The target is valyl-tRNA synthetase from Pseudomonadota.

Target sequence: MDISPMVPKDRKLIEGYGAEGFRIAGTLYAGSVLLMRDRVLEWDVTAMDELTIDRLEPLFGDASDLEILLLGCGLQGVLPPKELRLAVRERGPVLDSMDSGAACRTYNVLLAEERRVAAALILPRPETR

Starting nanobody, numbered sequentially along the chain: QWQLVESGGGLVQAGGSLRLSCTASGFTFSKYLMGWYRQTAGNEREWVAFIFPSGLPIYADSVKGRFTISRDNAKNTVYLQMNSLKPEDTAVYYCATDLSPNVSGTLYWGQGTPVTVSS

Folding the sequences together gives this model.
């Protein structure tokens, strides 16, 4: 039996994802995104090797009391460098990384239970041909 | 077909302990956040704990310090160790995750395992 979680209407739920982008609260974002409970920011990080702490700073600038930062690494999960994990922890939240699909699933479940979560989602795009 | 099967519930005196298990099949277990919820008659299901694919746990305030969630990805199993049980912990316990084909936030549940804590 399927039972949908109760999510407040002003929360930005992820509705889909793929190589074409992330569908969030009725809008398709054709690239990577930074996702907070009340807003979505376009993000120019396309791969994990581009990621540094400064690329995550928008998630910390609102005096938010984040508990968890989800990092969607693209098609496959990647363990971030130790220095990045520690730098995020110093700003408050614990960083947890996974493939971007898993991050989308995890984000929605945590949001439904009113956890203080944000997500940095790299587009799950196949490598070039 | 996916399946979630809870077990380990029973009758225990206040102050006692129980360990619940949930065995999963039909999906790539290691990629999913898993949760435990509980429900008393006539009430909505209440969140108890989540465990991330990485093994990171988070807890509802009402169980923090008493319950421990863990996972064994090799066995496709999530556990809930419940210590210092109180009569208000009496409920049917369910494991759950979002198994929807579209990322919808819709939770799918096992059959539940009942726990009764007597005073």
């Amino acid at each position: 039996m399927d039972i949908s979680p109760m999510v407040p209407k002003d929360r930005k739920l992820i509705e889909g994802y793929g190589a074409e982008g992330f569908r969030i609260a009725g809008t398709l974002y054709a690239g990577s995104v930074l996702l907070m409970r009340d807003r979505v920011l376009e993000w120019d990080v396309t791969a994990m090797d581009e990621l540094t702490i400064d690329r995550l700073e928008p998630l910390f600038g609102d005096a938010s009391d984040l508990e968890i930062l989800l990092l969607g690494c693209g098609l496959q999960g990647v363990l971030p460098p130790k220095e990045l994990r520690l730098a995020v922890r110093e700003r408050g939240p614990v960083l947890d990384s996974m493939d971007s699909g898993a991050a989308c699933r995890t984000y929605n479940v945590l949001l439904a239970e009113e956890r203080r979560v944000a997500a940095a989602l790299i587009l799950p795009r196949p490598e070039t041909r | 077909q996916w399946q979630l099967v809870e077990s380990g519930g029973g009758l225990v005196q206040a102050g006692g302990s129980l360990r619940l298990s949930c065995t999963a099949s039909g999906f790539t277990f290691s990629k999913y956040l898993m949760g435990w919820y509980r429900q008393t008659a006539g009430n909505e299901r209440e969140w108890v704990a989540f465990i991330f694919p990485s093994g990171l746990p988070i807890y509802a305030d009402s169980v923090k310090g008493r319950f421990t969630i863990s996972r064994d990805n090799a066995k496709n199993t999530v556990y809930l160790q419940m210590n210092s049980l109180k009569p208000e912990d009496t409920a049917v316990y369910y494991c759950a995750t979002d198994l929807s084909p579209n990322v919808s936030g819709t939770l799918y549940w096992g059959q539940g395992t009942p726990v009764t804590v007597s005073s």

All structures and binding changes here are computed predictions, not measurements.

## Step 1: T106S

If the binder is edited by T106S, it is predicted to bind about as strongly as before. This CDR3 threonine only grazes target I3 and S4, and serine makes no lasting contact. The threonine's methyl group appears to contribute little. The starting design remains the parent.

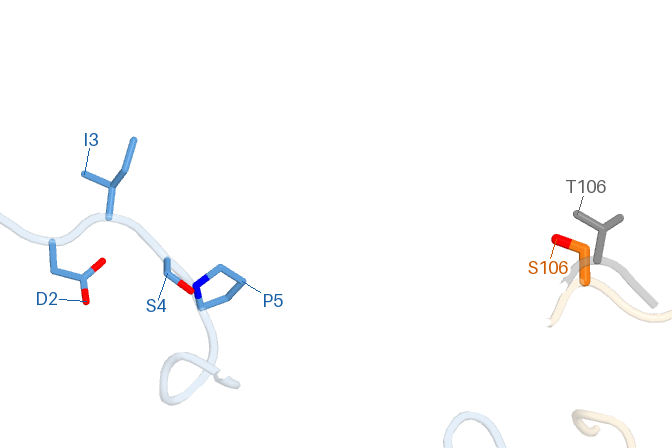
T106S beside target D2, I3, S4 and P5, with the old side chain in gray, the new one in orange and target residues in blue. Dashes in these pictures mark polar contacts in a single prediction; the description keeps to bonds found in a majority of the models.

## Step 2: F50Y

Our model suggests that F50Y hinders recognition of the target. Either ring at this CDR2 position rests against V109, L110 and E113 on a target helix, but with tyrosine the neighbors loosen: binder L33 loses target L110, binder W47 loses target E113, and binder F52 loses target T106. The added hydroxyl may disturb a closely fitted, largely nonpolar cluster. F50 stays.

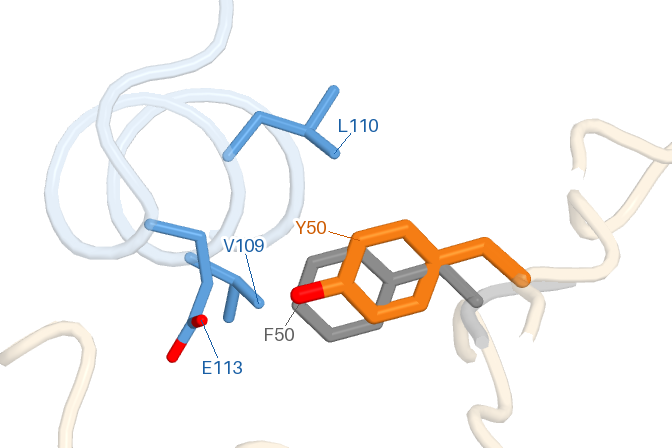
F50Y with target V109, L110 and E113.

## Step 3: T106P

Variant T106P is predicted to be affinity-lowering. Proline gives up the faint contact with target I3 and S4, and other changes appear farther away. Binder K31 loses its salt bridge to target D99, and binder Y32 and L33 leave target R105 and T106 respectively, although binder F52 gains target M98. Proline's restricted backbone may reshape CDR3 and shift how CDR1 sits. The swap is dropped.

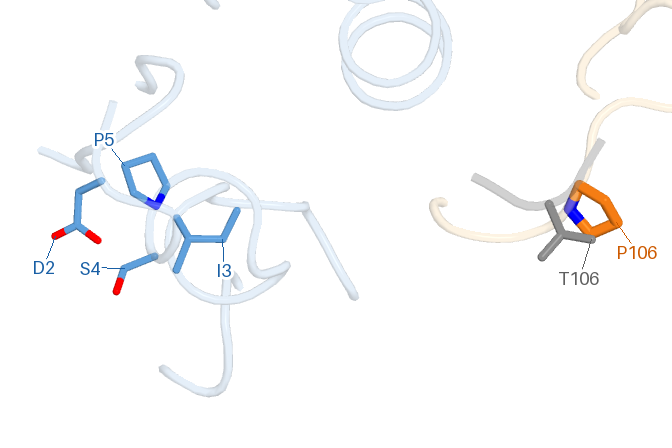
T106P near target D2, I3, S4 and P5.

## Step 4: F52Y

With F52Y, the binder is expected to bind far less avidly. In the parent, this CDR2 phenylalanine lies against target I68, L70 and D96 on the strands and T106 and L110 on the helix. The variant cannot be placed reliably, so its contacts are unknown. This mostly hydrophobic site plausibly has no room for a longer side chain with a polar tip. The parent is unchanged.

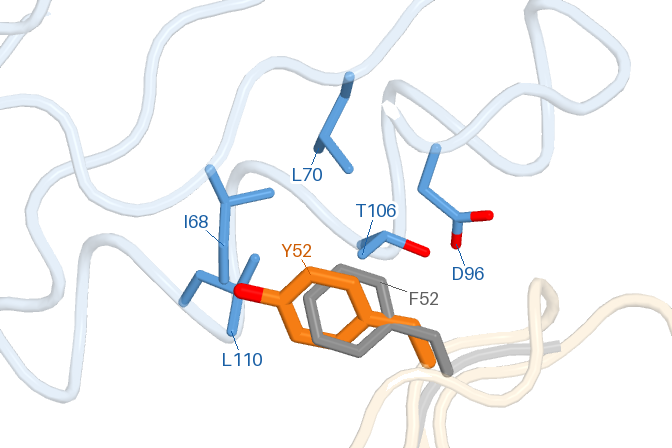
F52Y laid onto the parent's pose, with target I68, L70, D96, T106 and L110.

## Step 5: F50V

If the binder carries F50V, it is predicted to bind much less strongly. No dependable binding arrangement emerges. Valine is nonpolar but short, and probably cannot span target V109, L110 and E113 as the ring does. Taken with F50Y, this suggests that both size and a nonpolar tip matter here, and F50 is retained.

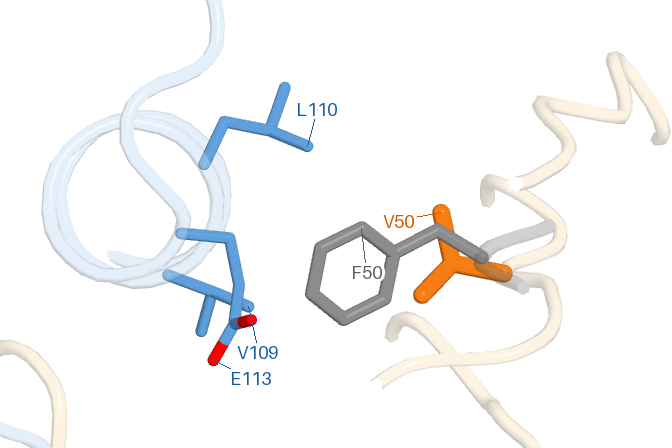
F50V with target V109, L110 and E113.

## Step 6: Y32S+L33I+G105L

Our model suggests that Y32S+L33I+G105L severely hinders recognition. In the parent, binder Y32 leans on target R105, binder L33 covers target T106, V109 and L110, and binder G105 skims target N108. The variant's placement is uncertain. Removing a ring, moving a branch point and adding bulk at a glycine could each spoil the fit along this helix, but their effects cannot be separated. None is kept.

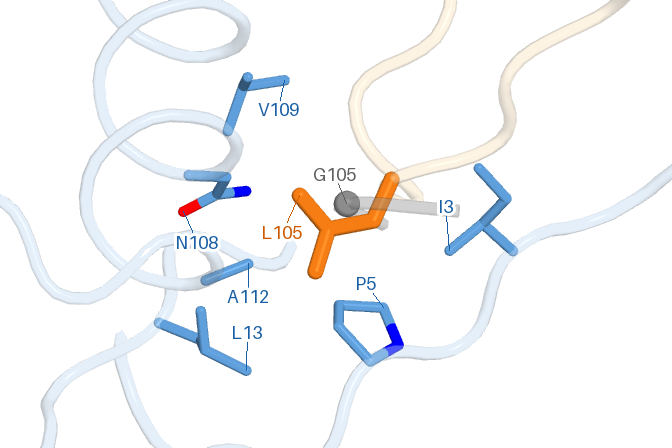
G105L among target I3, P5, L13, N108, V109 and A112.

## Step 7: Y32T+F50R+D98T

Variant Y32T+F50R+D98T is computed to be sharply affinity-lowering, and it yields no trustworthy complex. It removes the ring that meets target R105, replaces an aspartate lying loosely near target R105 and V109, and puts a charge where binder F50 covers target V109 and L110. Arginine could in principle pair with target E113, but the earlier swaps at position 50 make it a likely contributor to the loss. The parent stands.

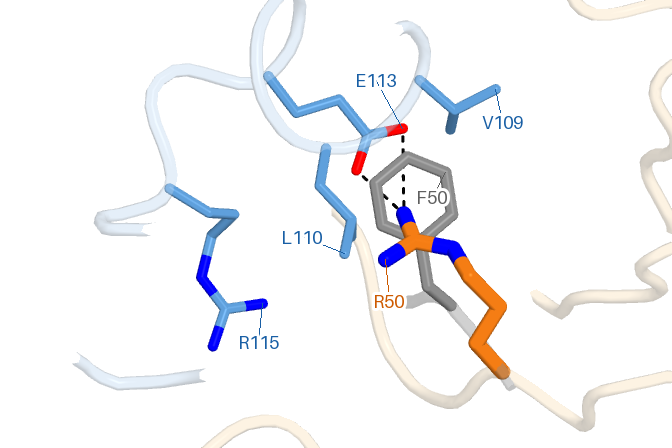
F50R with target V109, L110, E113 and R115.

## Step 8: L56R+D98N+S104Q

With L56R+D98N+S104Q, the binder may well bind more avidly, according to the prediction. In CDR2, R56 keeps leucine's contact with target V94 and adds a salt bridge to target D96. Arginine suits this strand because it offers both a hydrocarbon stem and a positive tip.

In CDR3, the neutral N98 settles against target V109, which aspartate only brushed. Binder Q104 reaches target L13 and E15, whereas serine had just a slight contact with target N108. Binder I58 loosens from target I68. The salt bridge is an attractive explanation, but any of the swaps may contribute. All three enter the new parent.

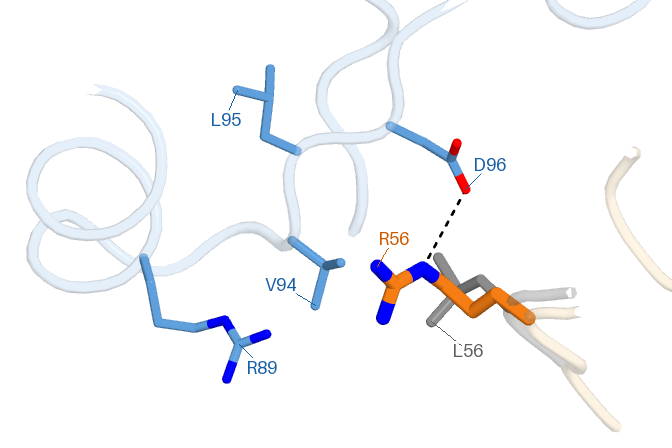
L56R with target R89, V94, L95 and D96.

## Step 9: P101G

If the new parent is edited by P101G, it is predicted to bind far less strongly. This CDR3 proline sits against target Y17, which glycine hardly reaches. Binder Y32 and W109 also lose target R105 and D2 respectively, while binder I58 regains target I68 and binder V103 gains target E15. Glycine removes a nonpolar ring and frees the backbone, so the loop may lose both contact surface and shape. P101 stays.

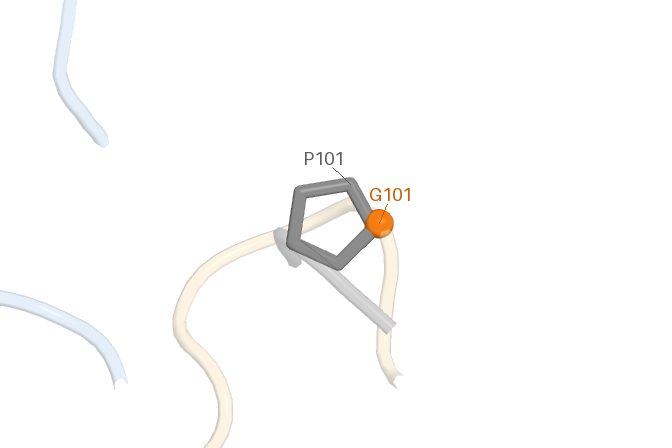
P101G with the old binder laid onto the new pose and no target residue close enough to draw.

## Step 10: I58L

Our model suggests that I58L enhances recognition. The parent's isoleucine lies only loosely against target I68, L110 and R115, whereas leucine rests firmly on R115. Binder P53 also gains target M98, while binder W109 loses target D2. The side chains are equal in size, so moving the branch away from the backbone probably lets CDR2 seat better. I58L is carried forward.

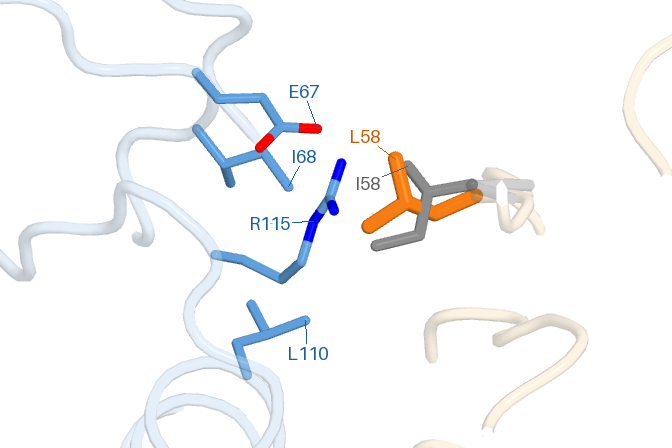
I58L with target E67, I68, L110 and R115.

## Step 11: S100D+P101E+T106E

Variant S100D+P101E+T106E is modelled as affinity-lowering. Binder D100 just reaches target R105, where serine had no stable contact. Binder E101 meets target Y17 more closely than proline does in this parent, and binder position 106 remains free. These contacts do not explain the decline. Losing proline's rigidity or crowding negative charges into CDR3 might, and the set is discarded.

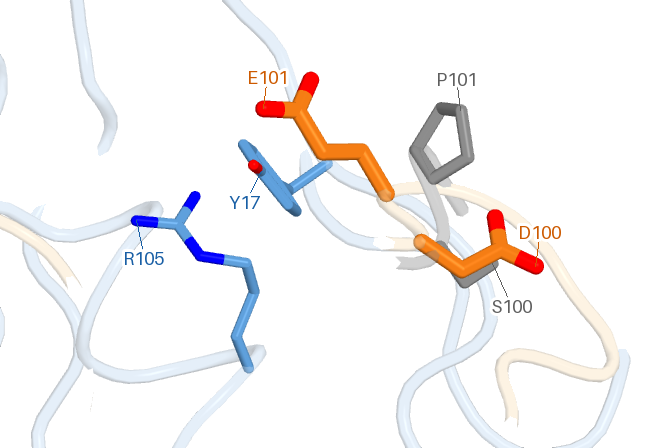
P101E and S100D with target Y17 and R105.

## Step 12: S54K+R56V+L107Y

With S54K+R56V+L107Y, the binder is expected to bind much less avidly, and its position on the target is unresolved. In the parent, target D96 takes a hydrogen bond from binder S54 and a salt bridge from binder R56. Valine cannot supply the charge, and lysine may be too long to stand in for serine. Tyrosine also adds bulk where binder L107 grazes target V109. Disruption around target D96 is a plausible but unisolated cause, and the parent is retained.

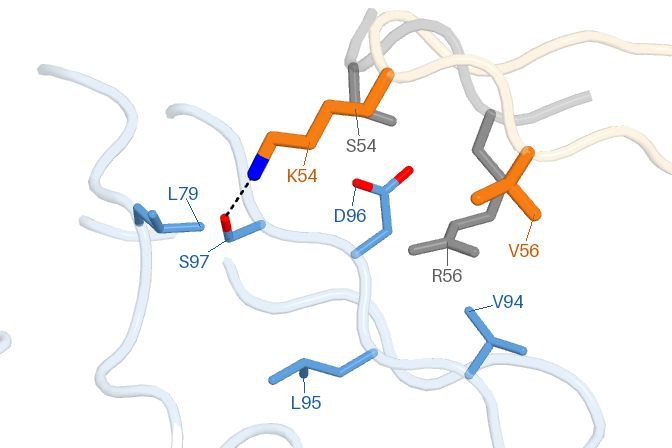
R56V and S54K with target L79, V94, L95, D96 and S97.

## Step 13: K31Y+N98S+P101S

If the binder takes K31Y+N98S+P101S, its predicted binding falls steeply. The backbone hydrogen bond between binder K31 and target R105 gives way to a glancing tyrosine contact with target A102. Binder S98 trades target V109 for packing and a backbone hydrogen bond with target R105, and binder S101 loses the light contact with target Y17. Binder Y32 and F52 also leave target R105 and L70 respectively. The new bond apparently cannot offset looser contacts across the loops, so none of the swaps is adopted.

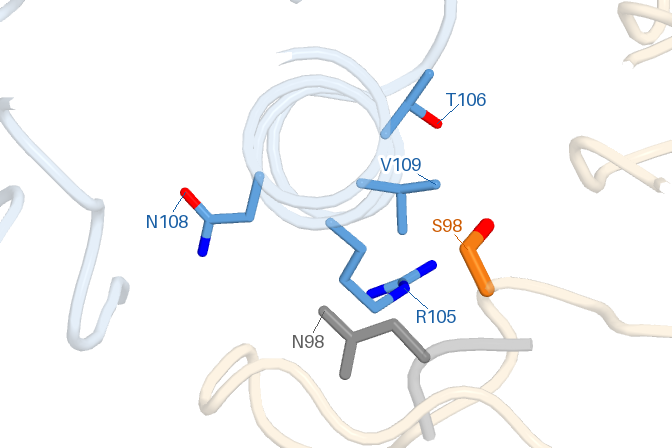
N98S with target R105, T106, N108 and V109.

## Step 14: N102D

Our model suggests that N102D leaves recognition about the same. Binder N102 forms a hydrogen bond with target G16, backbone to backbone, while aspartate only skirts target E15 and G16. Neither that bond nor a neutral side chain seems essential here. With no gain, the parent keeps N102.

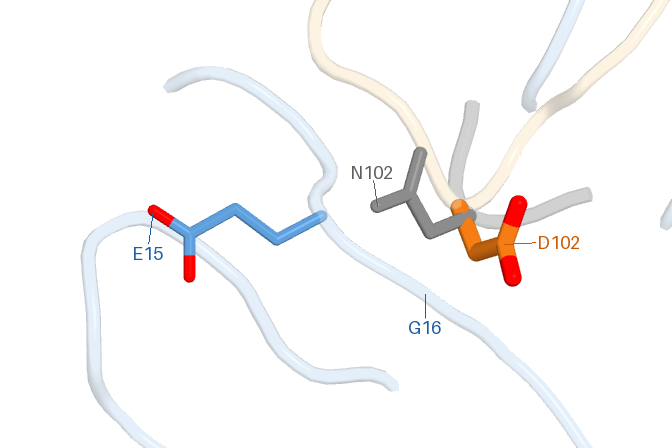
N102D with target E15 and G16.

## Step 15: Y32S+R56A+T106P

Variant Y32S+R56A+T106P is predicted to be affinity-lowering. Binder S32 no longer reaches target R105, and binder A56 loses the salt bridge, keeping only a faint touch on target V94 and D96. Binder P106 brushes target I3. Binder L58 gains target E67, but binder K31, L33 and P53 lose their respective contacts with target R105, T106 and M98. Both shortened side chains probably cost something, and T106P was already unfavorable alone. The parent stays.

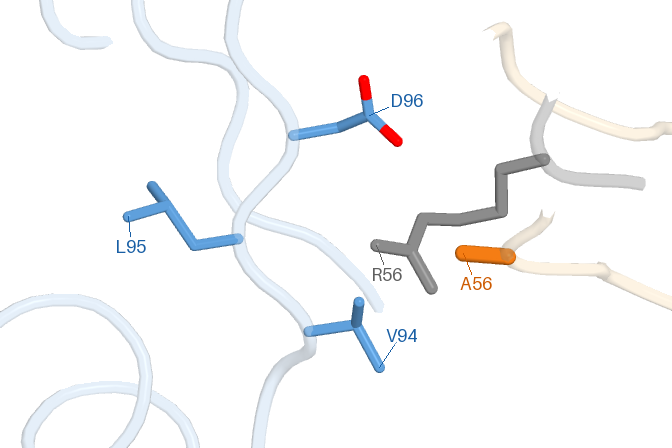
R56A with target V94, L95 and D96.

## Step 16: Y32F+R56E+Y108F

With Y32F+R56E+Y108F, the modelled binder binds far less avidly. Binder E56 still lies on target V94, but brings a negative charge near target D96 in place of the salt bridge. Binder F32 holds target R105 more loosely than tyrosine, and binder position 108 makes no lasting contact either way.

Binder N98 exchanges target V109 for a hydrogen bond to target T106, while binder K31 loses its bond to target R105 and binder P53 leaves target M98. Charge repulsion is a reasonable suspect, though R56E is not tested alone. The set is dropped.

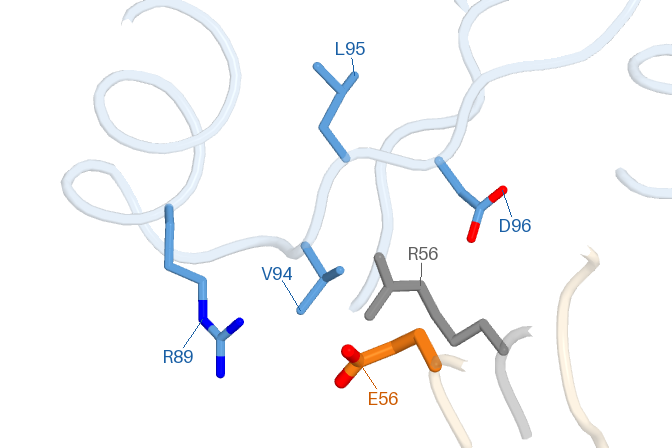
R56E with target R89, V94, L95 and D96.

## Step 17: L58F

If the binder is edited by L58F, it is expected to bind less strongly. Phenylalanine lies against target I68 instead of target R115. Since leucine also outperforms isoleucine, the site appears to reward a particular shape more than added hydrophobic bulk. L58 stays.

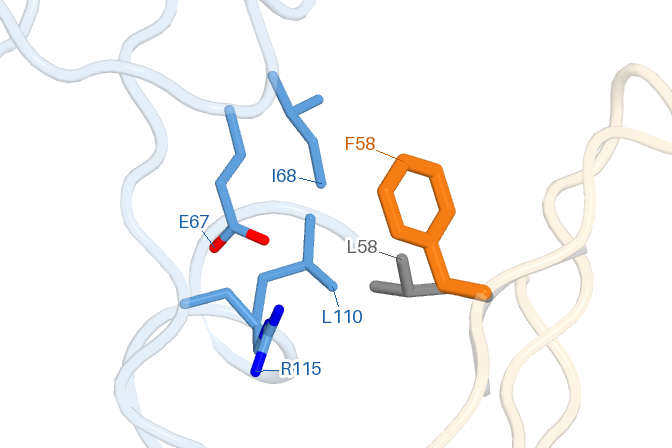
L58F with target E67, I68, L110 and R115.

## Step 18: F52L+N98Q+T106E

Our model suggests that F52L+N98Q+T106E enhances recognition. Binder L52 keeps target T106 but gives up the ring's contacts with target I68, L70, D96 and L110. Binder Q98 stays on target V109, and binder E106, like the threonine, has no stable partner. Elsewhere, binder L58 gains target I68, binder P101 gains target E15, and binder Y37 loses its hydrogen bond to target E113.

The contacts at the swapped positions do not explain the gain. A smaller residue at position 52 may let the loops settle differently, but no single swap can take the credit. All three are kept.

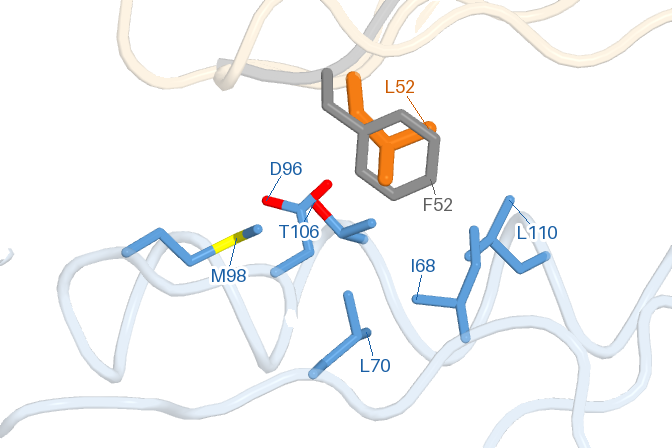
F52L with target I68, L70, D96, M98, T106 and L110.

## The resulting design

The best design is the step 18 variant, which carries F52L+L56R+I58L+D98Q+S104Q+T106E relative to the start. It is predicted to bind far better than the starting nanobody, and its interface is modelled with confidence.

Final sequence: QWQLVESGGGLVQAGGSLRLSCTASGFTFSKYLMGWYRQTAGNEREWVAFILPSGRPLYADSVKGRFTISRDNAKNTVYLQMNSLKPEDTAVYYCATQLSPNVQGELYWGQGTPVTVSS

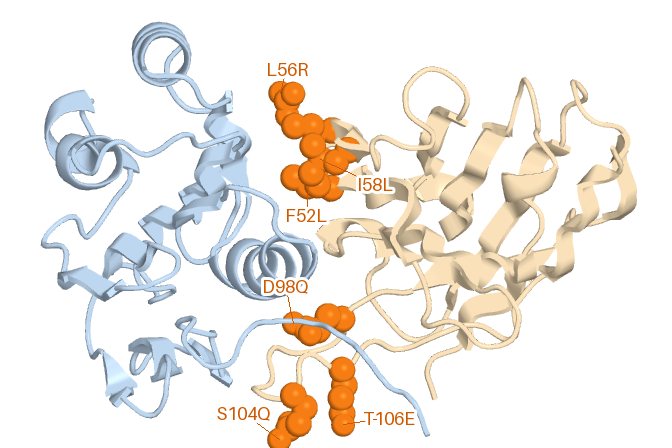
The whole final complex, with the target in pale blue, the binder in pale orange and the side chains that differ from the start as orange spheres.

## What this target wants

Along the target helix, the predictions favor close, largely nonpolar cover of V109 and L110 by binder L33 and F50, with binder W47 against target E113 and R115. Phenylalanine is preferred at position 50, where tyrosine fares worse and valine far worse. Binder K31 and Y32 engage target R105, and a neutral amide at binder position 98 meets target V109, although these positions are only tested in combinations.

Around the target strands, the favored arrangement pairs target D96 with a small hydrogen-bonding residue at binder position 54 and arginine at 56, which also covers target V94. Leucine is the best residue tried at binder position 58. Position 52 accepts phenylalanine or, with its accompanying swaps, leucine, so it seems to need a nonpolar side chain but not a ring.

In CDR3, the predictions favor keeping P101, which ends up against target I14, E15, Y17, C104 and R105. Binder positions 102 and 106 are more forgiving. The predictions argue against tyrosine at binder position 50 or 52, glycine at 101 and proline at 106, and, less directly, against shrinking Y32 or removing the positive charge beside target D96.